A histidine on a helix, set among nonpolar side chains and a few charged ones, was the most distinctive residue of this binding site. The target was a dithiol-disulfide isomerase from Lacticaseibacillus, possibly a single domain of it, and the binder was a 114-residue nanobody. All structures and binding effects described here were computed, and none was measured in an experiment.

Target sequence: MLELFLFINPIGSRCREAELIVQRLSSELTQKISLRFVPLVNFKVIDQYMADAHLDSHNLALRNQLFDTAYQLAVDYKAAQFQGNQKARKLLIMEQAHMTIPVAPYDQETAYECLEAVGFDLDAFRDDRRREEMHHCLASDQAIAVEMGITKTPAVVIMNSASAGDGLRLGNLKSYERFKSVVQKIITQPEIQPSKDLFHVLQ

Starting nanobody: DVQLQESGGGLVQAGGSLRLSCAASGSDYPIFIMGWWRQAPGKEREFVARIMPNGAAKLADSVKGRFTISIDSAENTLALQMNRLKPEDTAVYYCFAVALSNYWGQGTQVTVSS

Predicted starting complex, target first:
Amino acid sequence: MLELFLFINPIGSRCREAELIVQRLSSELTQKISLRFVPLVNFKVIDQYMADAHLDSHNLALRNQLFDTAYQLAVDYKAAQFQGNQKARKLLIMEQAHMTIPVAPYDQETAYECLEAVGFDLDAFRDDRRREEMHHCLASDQAIAVEMGITKTPAVVIMNSASAGDGLRLGNLKSYERFKSVVQKIITQPEIQPSKDLFHVLQ
Amino acid sequence: DVQLQESGGGLVQAGGSLRLSCAASGSDYPIFIMGWWRQAPGKEREFVARIMPNGAAKLADSVKGRFTISIDSAENTLALQMNRLKPEDTAVYYCFAVALSNYWGQGTQVTVSS
């Protein structure tokens, strides 16, 4: 069985594209894949986003606003997982469409419109979102990224839970068709492992 | 690779109505937002309306009560019904969609004469 970890910056446009690509693959393959999004919210990730977007890194107000939007989207995602991982992924992608293209301050009214569109129990979501362990969940995601050596987003790690070997790490999802081809090769030819150099290349 | 084709623009007298349409094709991904923006001569492009797949709509304050946005999900066709048109509504109207990326139509001219 394959497990796919997608490490993302919640406000990153390339990360949103990666989310859509892996979600599409998960829905189209007959082989079961365990798909997990791992949101990373820290100032290194925000500084990378600002550099890529040609934004002034000395604008501390903007930097804090971007961090807050990313953090609130990540909290929404973790709270939404209590109602199902697939629904939570749909929520994140929907919220990103409304609030990160371009990146805007987090808007609770818009978030609730997205929750209704996906079909969440709003009272349960509100209660889950307020739980103390939300920030612990996010800290645990940071720890997973450190353990797997993730330094840039988006990043994909594909693991076979029945294998003792390291996972396959892919840094850049160039296209759906290329990604599908790689995953199909792993499914049909599990004895073929990329070199360790390829496992540590992040893009 | 979403392609957007607007239609329905034209010349109309103040107080009249027009219905704009936008057909979307070519998407391998769900469309999360469809909507309309407009640009009057000498002005920046401004938001008009958007709709979500569940039918939830949002309109700019300047057009609330006069414009209605709708979508035929079976046809992937967006519509903007514009009633009680004013000369201030004169602009190029652009269809907009969010799927994998942002997509814009080429625009359709709406001219409201007094």

Numbering ran sequentially along each chain, with no antibody scheme. At the start, that histidine, target H98, lay against binder I33 in CDR1 and M52 in CDR2. CDR1 also reached target L20 and R24, CDR2 formed a salt bridge to target E113, and the CDR3 backbone hydrogen-bonded to target R16. Each mutant was built on and compared with the reference, meaning the best design so far.

## Mutant 1: D28N+Y29E+N54D

In CDR1, D28 had rested on target R24, and Y29 on target L20, I21 and R24. N54 in CDR2 had touched target A117. The mutant was predicted to bind far worse, and no reliable complex emerged. One plausible cause was the exchange of an aromatic ring for a carboxylate beside nonpolar side chains, although the edits could not be separated.

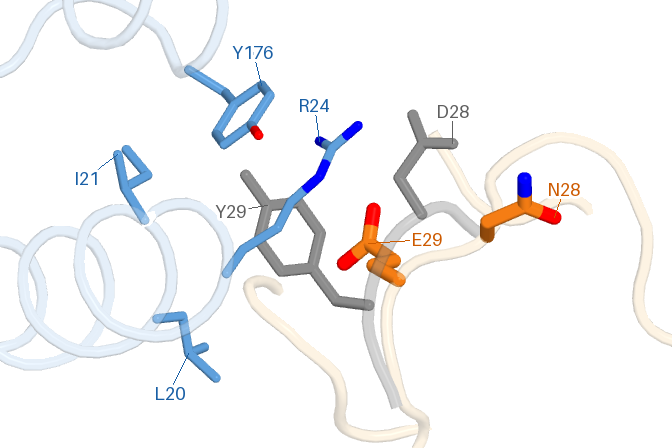
Y29E+D28N overlaid on the reference pose near target L20, I21 and R24, with old side chains in gray, new ones in orange and target residues in blue. Dashes in these pictures mark polar contacts in a single prediction; a bond that most other predictions lack is treated as absent in the text.

## Mutant 2: Y29R+I33L+L100Y

Y29 changed again, along with I33, which had contacted target A97 and H98. L100 in CDR3 had lain against target E17 and L20, its backbone bonded to target R16. The result was a large predicted loss, with no dependable placement of the binder. An arginine at binder position 29 may have been repelled by target R24.

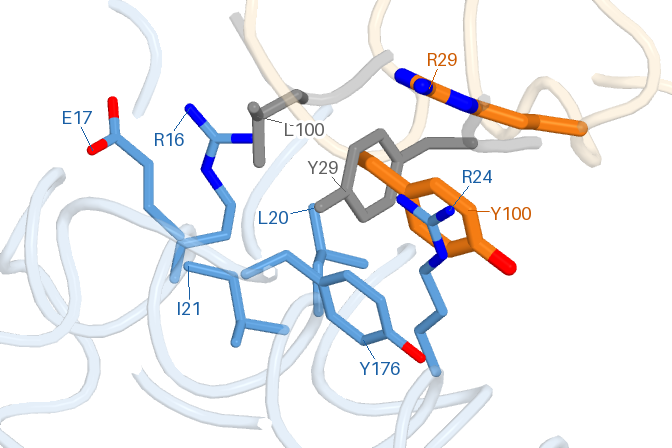
L100Y+Y29R beside target R16, E17, L20 and R24.

## Mutant 3: Y29L+M52E

Leucine replaced the ring of binder Y29, and glutamate replaced M52, which had nestled among target M94, H98, E113 and C114. This pair was predicted to bind much worse. Its arrangement on the target was uncertain, but a partly buried negative charge next to target E113 would probably have been costly.

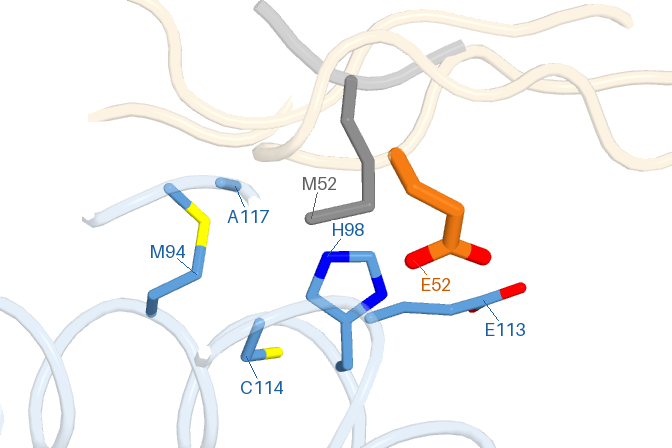
M52E superimposed on the reference pose, among target M94, H98, E113 and C114.

## Mutant 4: Y29W+V98Y+L100D

The ring at binder position 29 grew, as did V98, which had touched target A97. L100, a neighbor of target E17 and L20, became acidic. A large predicted loss followed, without a trustworthy structure. Aspartate would be expected to repel target E17 and cover L20 poorly, and the new tyrosine may have lacked room.

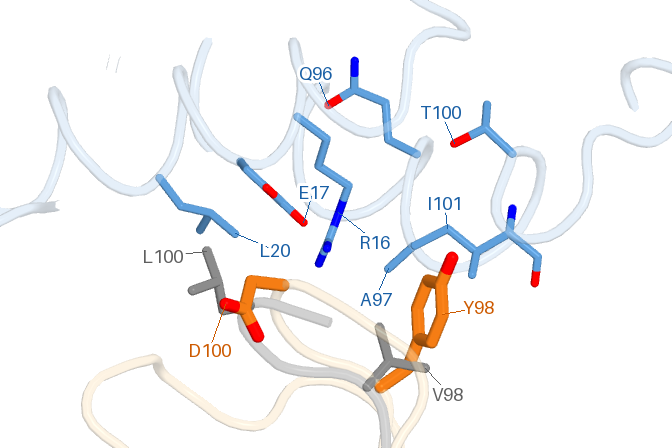
V98Y+L100D placed on the reference pose near target E17, L20, A97 and I101.

## Mutant 5: Y29W+P53L

Tryptophan again replaced the tyrosine lying on target L20, I21 and R24, while CDR2 gave up P53, which had touched target M94. The mutant was predicted to bind worse.

Binder W29 kept the tyrosine's partners and added target Y176, and binder R50 reached target H98. However, L53 found no lasting partner and D28 left target R24. Losing the proline's rigidity may have unsettled CDR2. Since tryptophan allowed a defined complex here, the CDR3 edits became the likelier culprits in mutant 4.

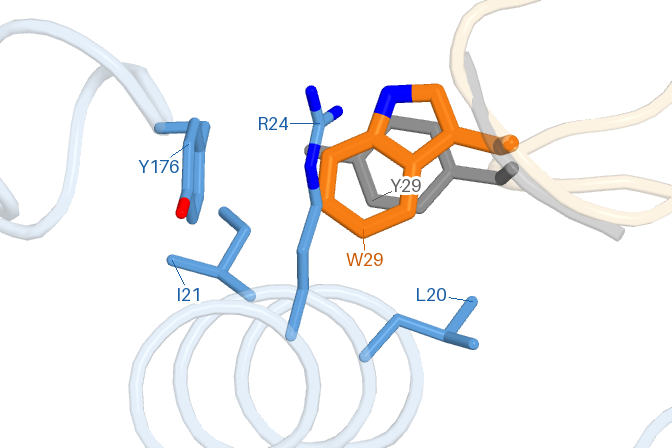
Y29W with target L20, I21, R24 and Y176.

## Mutant 6: N54L+L100I

Binder N54 had sat against target A117, and L100 against target E17 and L20. The predicted loss was large, and the complex could not be modelled with confidence, so no contacts explained it. Isoleucine branches closer to the backbone than leucine, which might have mattered where that backbone bonded to target R16.

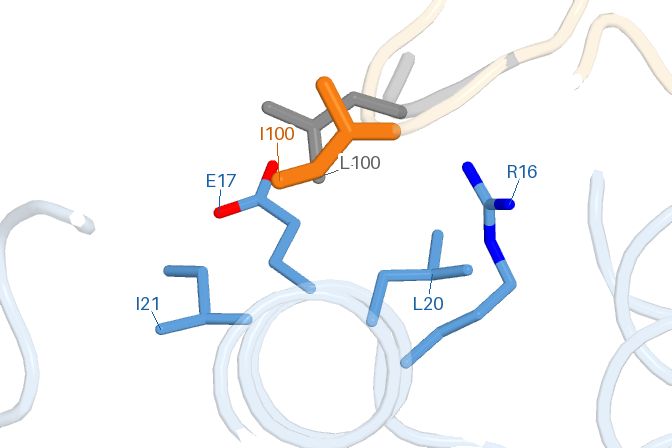
L100I next to target R16, E17, L20 and I21.

## Mutant 7: I33L+V98Y

Both original residues had touched target A97, and I33 also met target H98. This mutant was predicted to bind far worse and had no well-defined binding mode. Each edit had appeared in an earlier loss, but never alone. Crowding around target A97 was a reasonable guess.

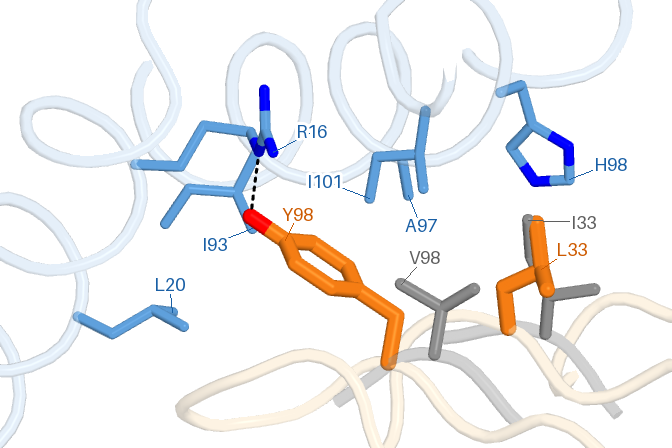
V98Y+I33L around target A97, H98 and I101.

## Mutant 8: F32E+I33M

In CDR1, F32 had covered target L20, I93 and M94, while I33 lay on target A97 and H98. The pair gave a predicted gain and became the reference, carrying both edits forward.

Binder E32 now touched target A97 and made a backbone hydrogen bond to H98. Binder M33 stayed on that histidine, and R50 joined it there. The loop may have settled more favorably around the histidine, offsetting the lost aromatic packing. Because the new bond involved backbone, it did not show that a negative charge was needed.

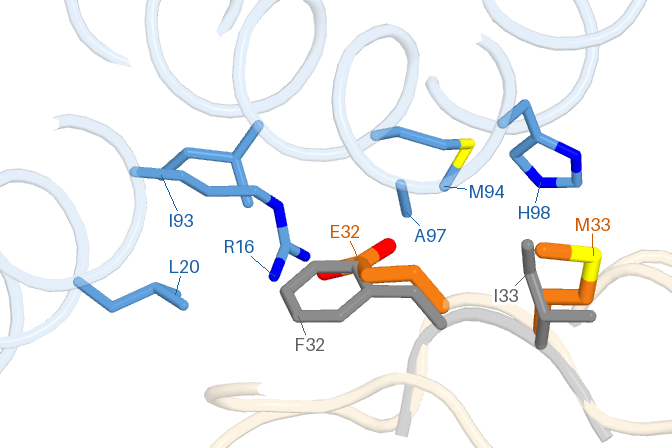
F32E+I33M facing target L20, I93, M94, A97 and H98.

## Mutant 9: D28E+M33R+N54G

In the new reference, binder D28 only grazed target R24, M33 leaned on target H98, and N54 met target A117. The mutant was predicted to bind better, so it became the reference, with these edits kept alongside E32.

Binder E28 formed a salt bridge with target R24, probably because its extra methylene supplied the reach. R33 lay along target A97 and H98 and hydrogen-bonded to the backbone of target A97 and I101. Arginine seemed suited to this spot, where a helix gave way to a loop: its stem can pack while its tip donates bonds to free carbonyls. G54 had no persistent contact, but A56 came against target E113. Meanwhile, Y29 lost target I21 and E32 lost target A97. No single edit could be credited.

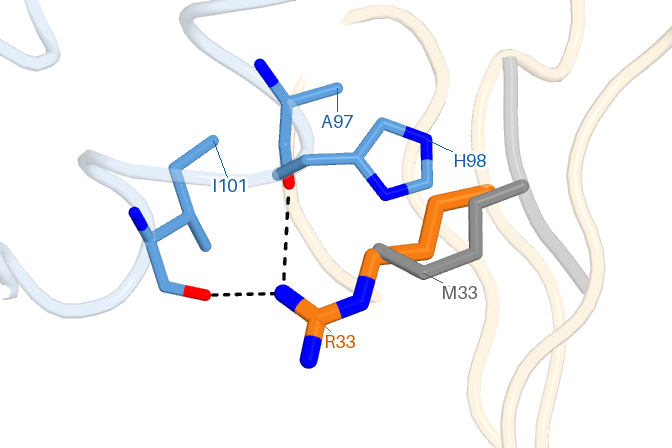
M33R alongside target A97, H98 and I101.

## Mutant 10: R33I+A99W+L100Y

Binder R33 had held the target backbone at A97 and I101. In CDR3, A99 had made a backbone hydrogen bond to target R16, and L100 had touched target E17 and L20. The outcome was a large predicted loss, with no credible docked structure. Isoleucine could not supply arginine's side-chain bonds, and the bulky rings may have displaced CDR3.

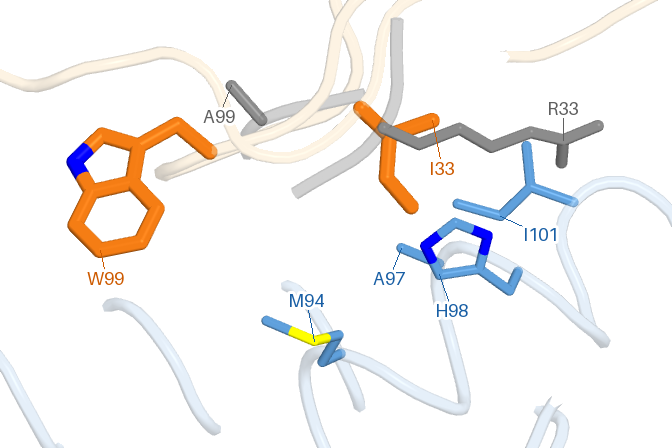
R33I+A99W, drawn with target M94, A97, H98 and I101.

## Mutant 11: R33V+P53V

Valines replaced R33, which had spanned target A97, H98 and I101, and P53, which had rested on target M94. The mutant was predicted to bind much worse.

V33 still touched target A97 and H98 but made no bonds to their backbone or to that of I101, and V53 had no stable contact. Binder E32 lost both target M94 and its bond to H98, although R50 gained a hydrogen bond to the histidine. The disturbance apparently spread beyond the edited residues.

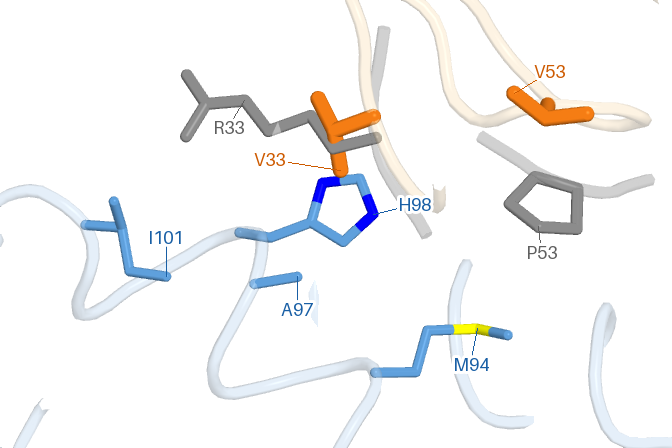
R33V+P53V near target M94, A97, H98 and I101.

## Mutant 12: E32L+R50Y+P53K

Binder E32 and P53 had shared target M94, with E32 also bonded to target H98. R50 had lain on that histidine and paired with target E113. A large predicted loss resulted, and the binder's position was unresolved. Removing the salt bridge and bringing a lysine toward the nonpolar methionine could both have contributed.

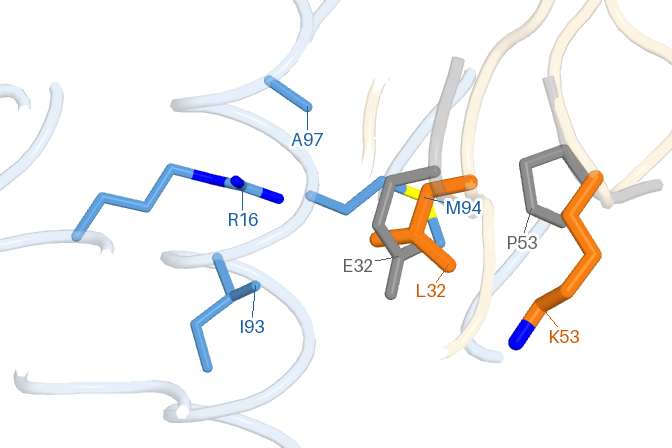
E32L+P53K mapped onto the reference pose by target I93, M94 and A97.

## Mutant 13: Y29H+A99E

In this reference, binder Y29 lay against target L20 and R24 and hydrogen-bonded to the latter, while the A99 backbone engaged target R16. The mutant was predicted to bind far worse and yielded no reliable contacts. Histidine's smaller, more polar ring probably matched neither the packing nor the reach of tyrosine, and glutamate may not have fitted in alanine's place.

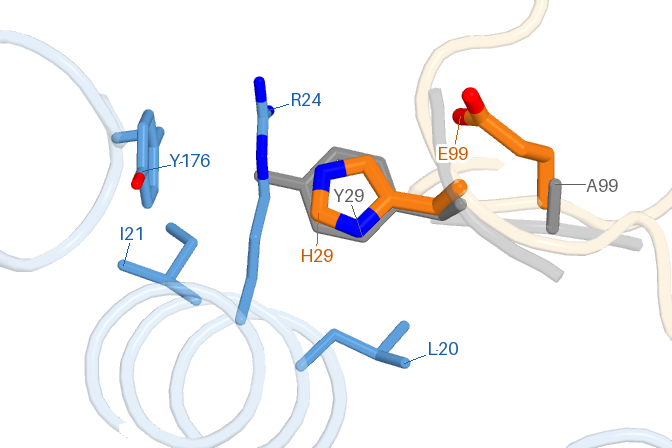
Y29H+A99E, shown with target L20, I21, R24 and Y176.

## Mutant 14: E28Q+A56I+N102I

Binder E28 had formed the salt bridge to target R24, A56 had touched target E113, and N102 in CDR3 had touched target I101. Together the edits produced a large predicted loss.

Q28 merely brushed target R24, and Y29 lost its hydrogen bond to the same arginine. I56 contacted target E113 and A117, I102 stayed on target I101, and target A97 traded its packing with binder R33 for E32. The added nonpolar surface apparently could not make up for weaker polar interactions at target R24.

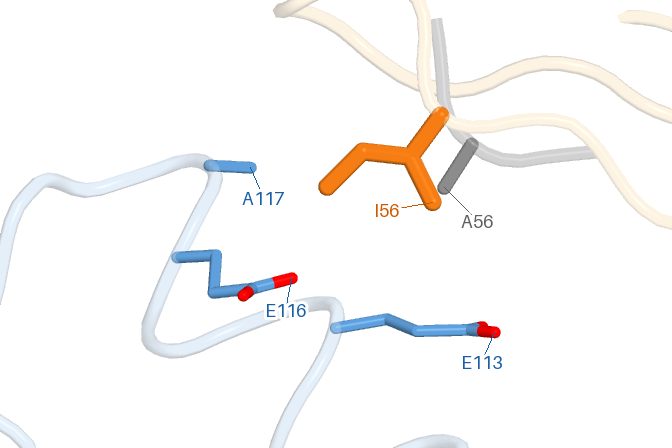
A56I beside target E113, E116 and A117.

## Mutant 15: E28D+E32L+R33V

These CDR1 edits replaced the partners of target R24 (E28), of M94 and H98 (E32), and of A97, H98 and I101 (R33). The mutant was predicted to bind much worse.

D28 touched target R24 without a salt bridge, L32 covered target I93, M94 and A97, and V33 kept only target H98. Binder L100 regained its backbone bond to target R16, but P53 left target M94 and V98 left target I101. Again, hydrophobic packing seemed a poor substitute for well-placed polar bonds.

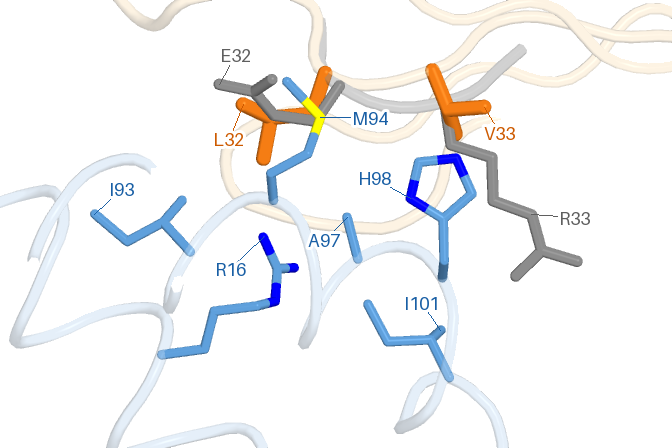
E32L+R33V among target I93, M94, A97 and H98.

## Mutant 16: R50F+A99R

Binder R50 had linked target H98 and E113, and A99 had bonded through its backbone to target R16. The predicted loss was large, and no convincing complex was obtained. Phenylalanine could not form the salt bridge, and the new arginine may have been repelled by target R16.

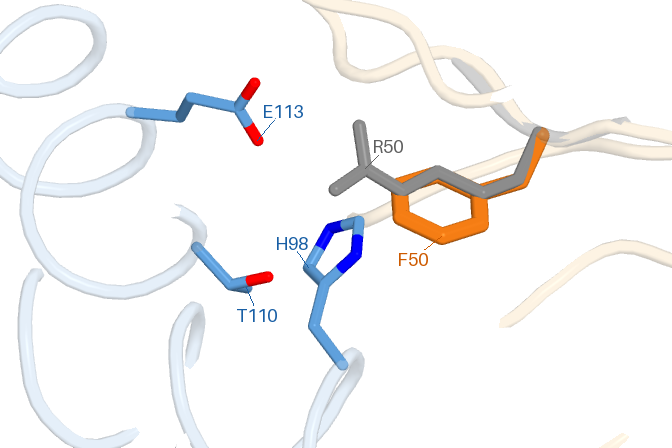
R50F overlaid on the reference pose with target H98, T110 and E113.

## Mutant 17: Y29L+S101K

Binder Y29 had engaged target L20 and R24, whereas S101 in CDR3 had only skimmed target E17. The mutant was predicted to bind far worse, with its orientation left uncertain. Leucine lacked both the ring and the hydroxyl of tyrosine, a likely cost, although the lysine could also have been responsible.

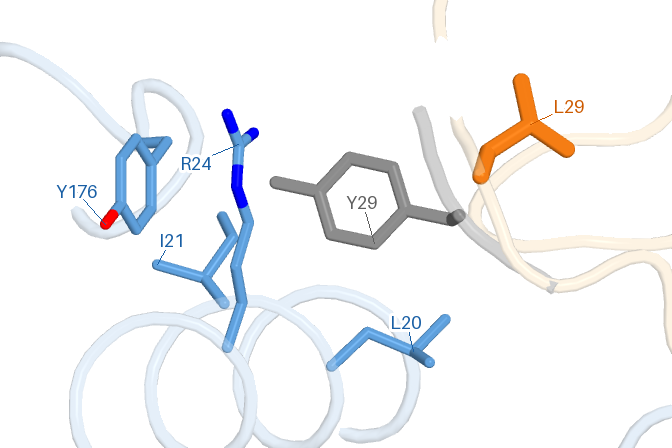
Y29L superimposed on the reference pose near target L20, I21 and R24.

## What the predictions favored

The best design was mutant 9, which carried D28E+F32E+I33R+N54G relative to the start. It was predicted to bind far better than the starting nanobody, and its interface was modelled with confidence.

Final nanobody: DVQLQESGGGLVQAGGSLRLSCAASGSEYPIERMGWWRQAPGKEREFVARIMPGGAAKLADSVKGRFTISIDSAENTLALQMNRLKPEDTAVYYCFAVALSNYWGQGTQVTVSS

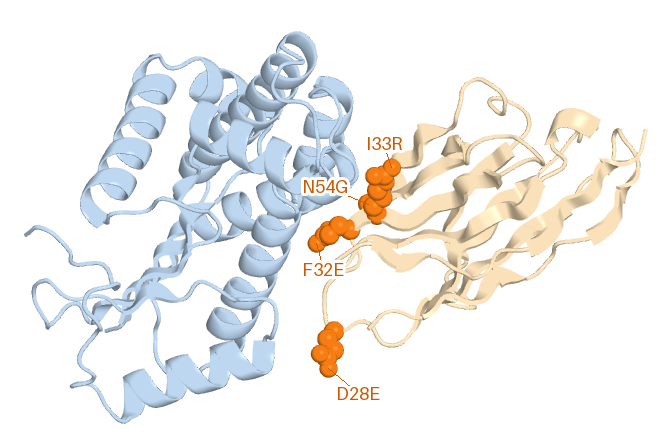
The whole final complex, with the target in pale blue, the binder in pale orange and side chains that differ from the start as orange spheres.

Since edits always came in groups, the preferences at each position remained inferences. At the center, the predictions favored an arginine at binder position 33, lying along target H98 and bonding to the backbone of A97 and I101, supported by the backbone bond from binder E32 to the histidine. On either side they favored long, complementary charges: binder E28 for target R24, and binder R50 for target E113.

Packing was best served by a tyrosine at binder position 29 against target L20 and R24, a methionine at 52 against target H98, E113 and C114, and a proline at 53 on target M94. Position 54 needed no side chain. In CDR3, the predictions favored compact V98 and A99, the latter's backbone bonded to target R16, and L100 on target E17 and L20. They argued against bulkier CDR3 residues, like charges near target R16, E17, R24 or E113, and trading salt bridges or hydrogen bonds for extra hydrophobic surface.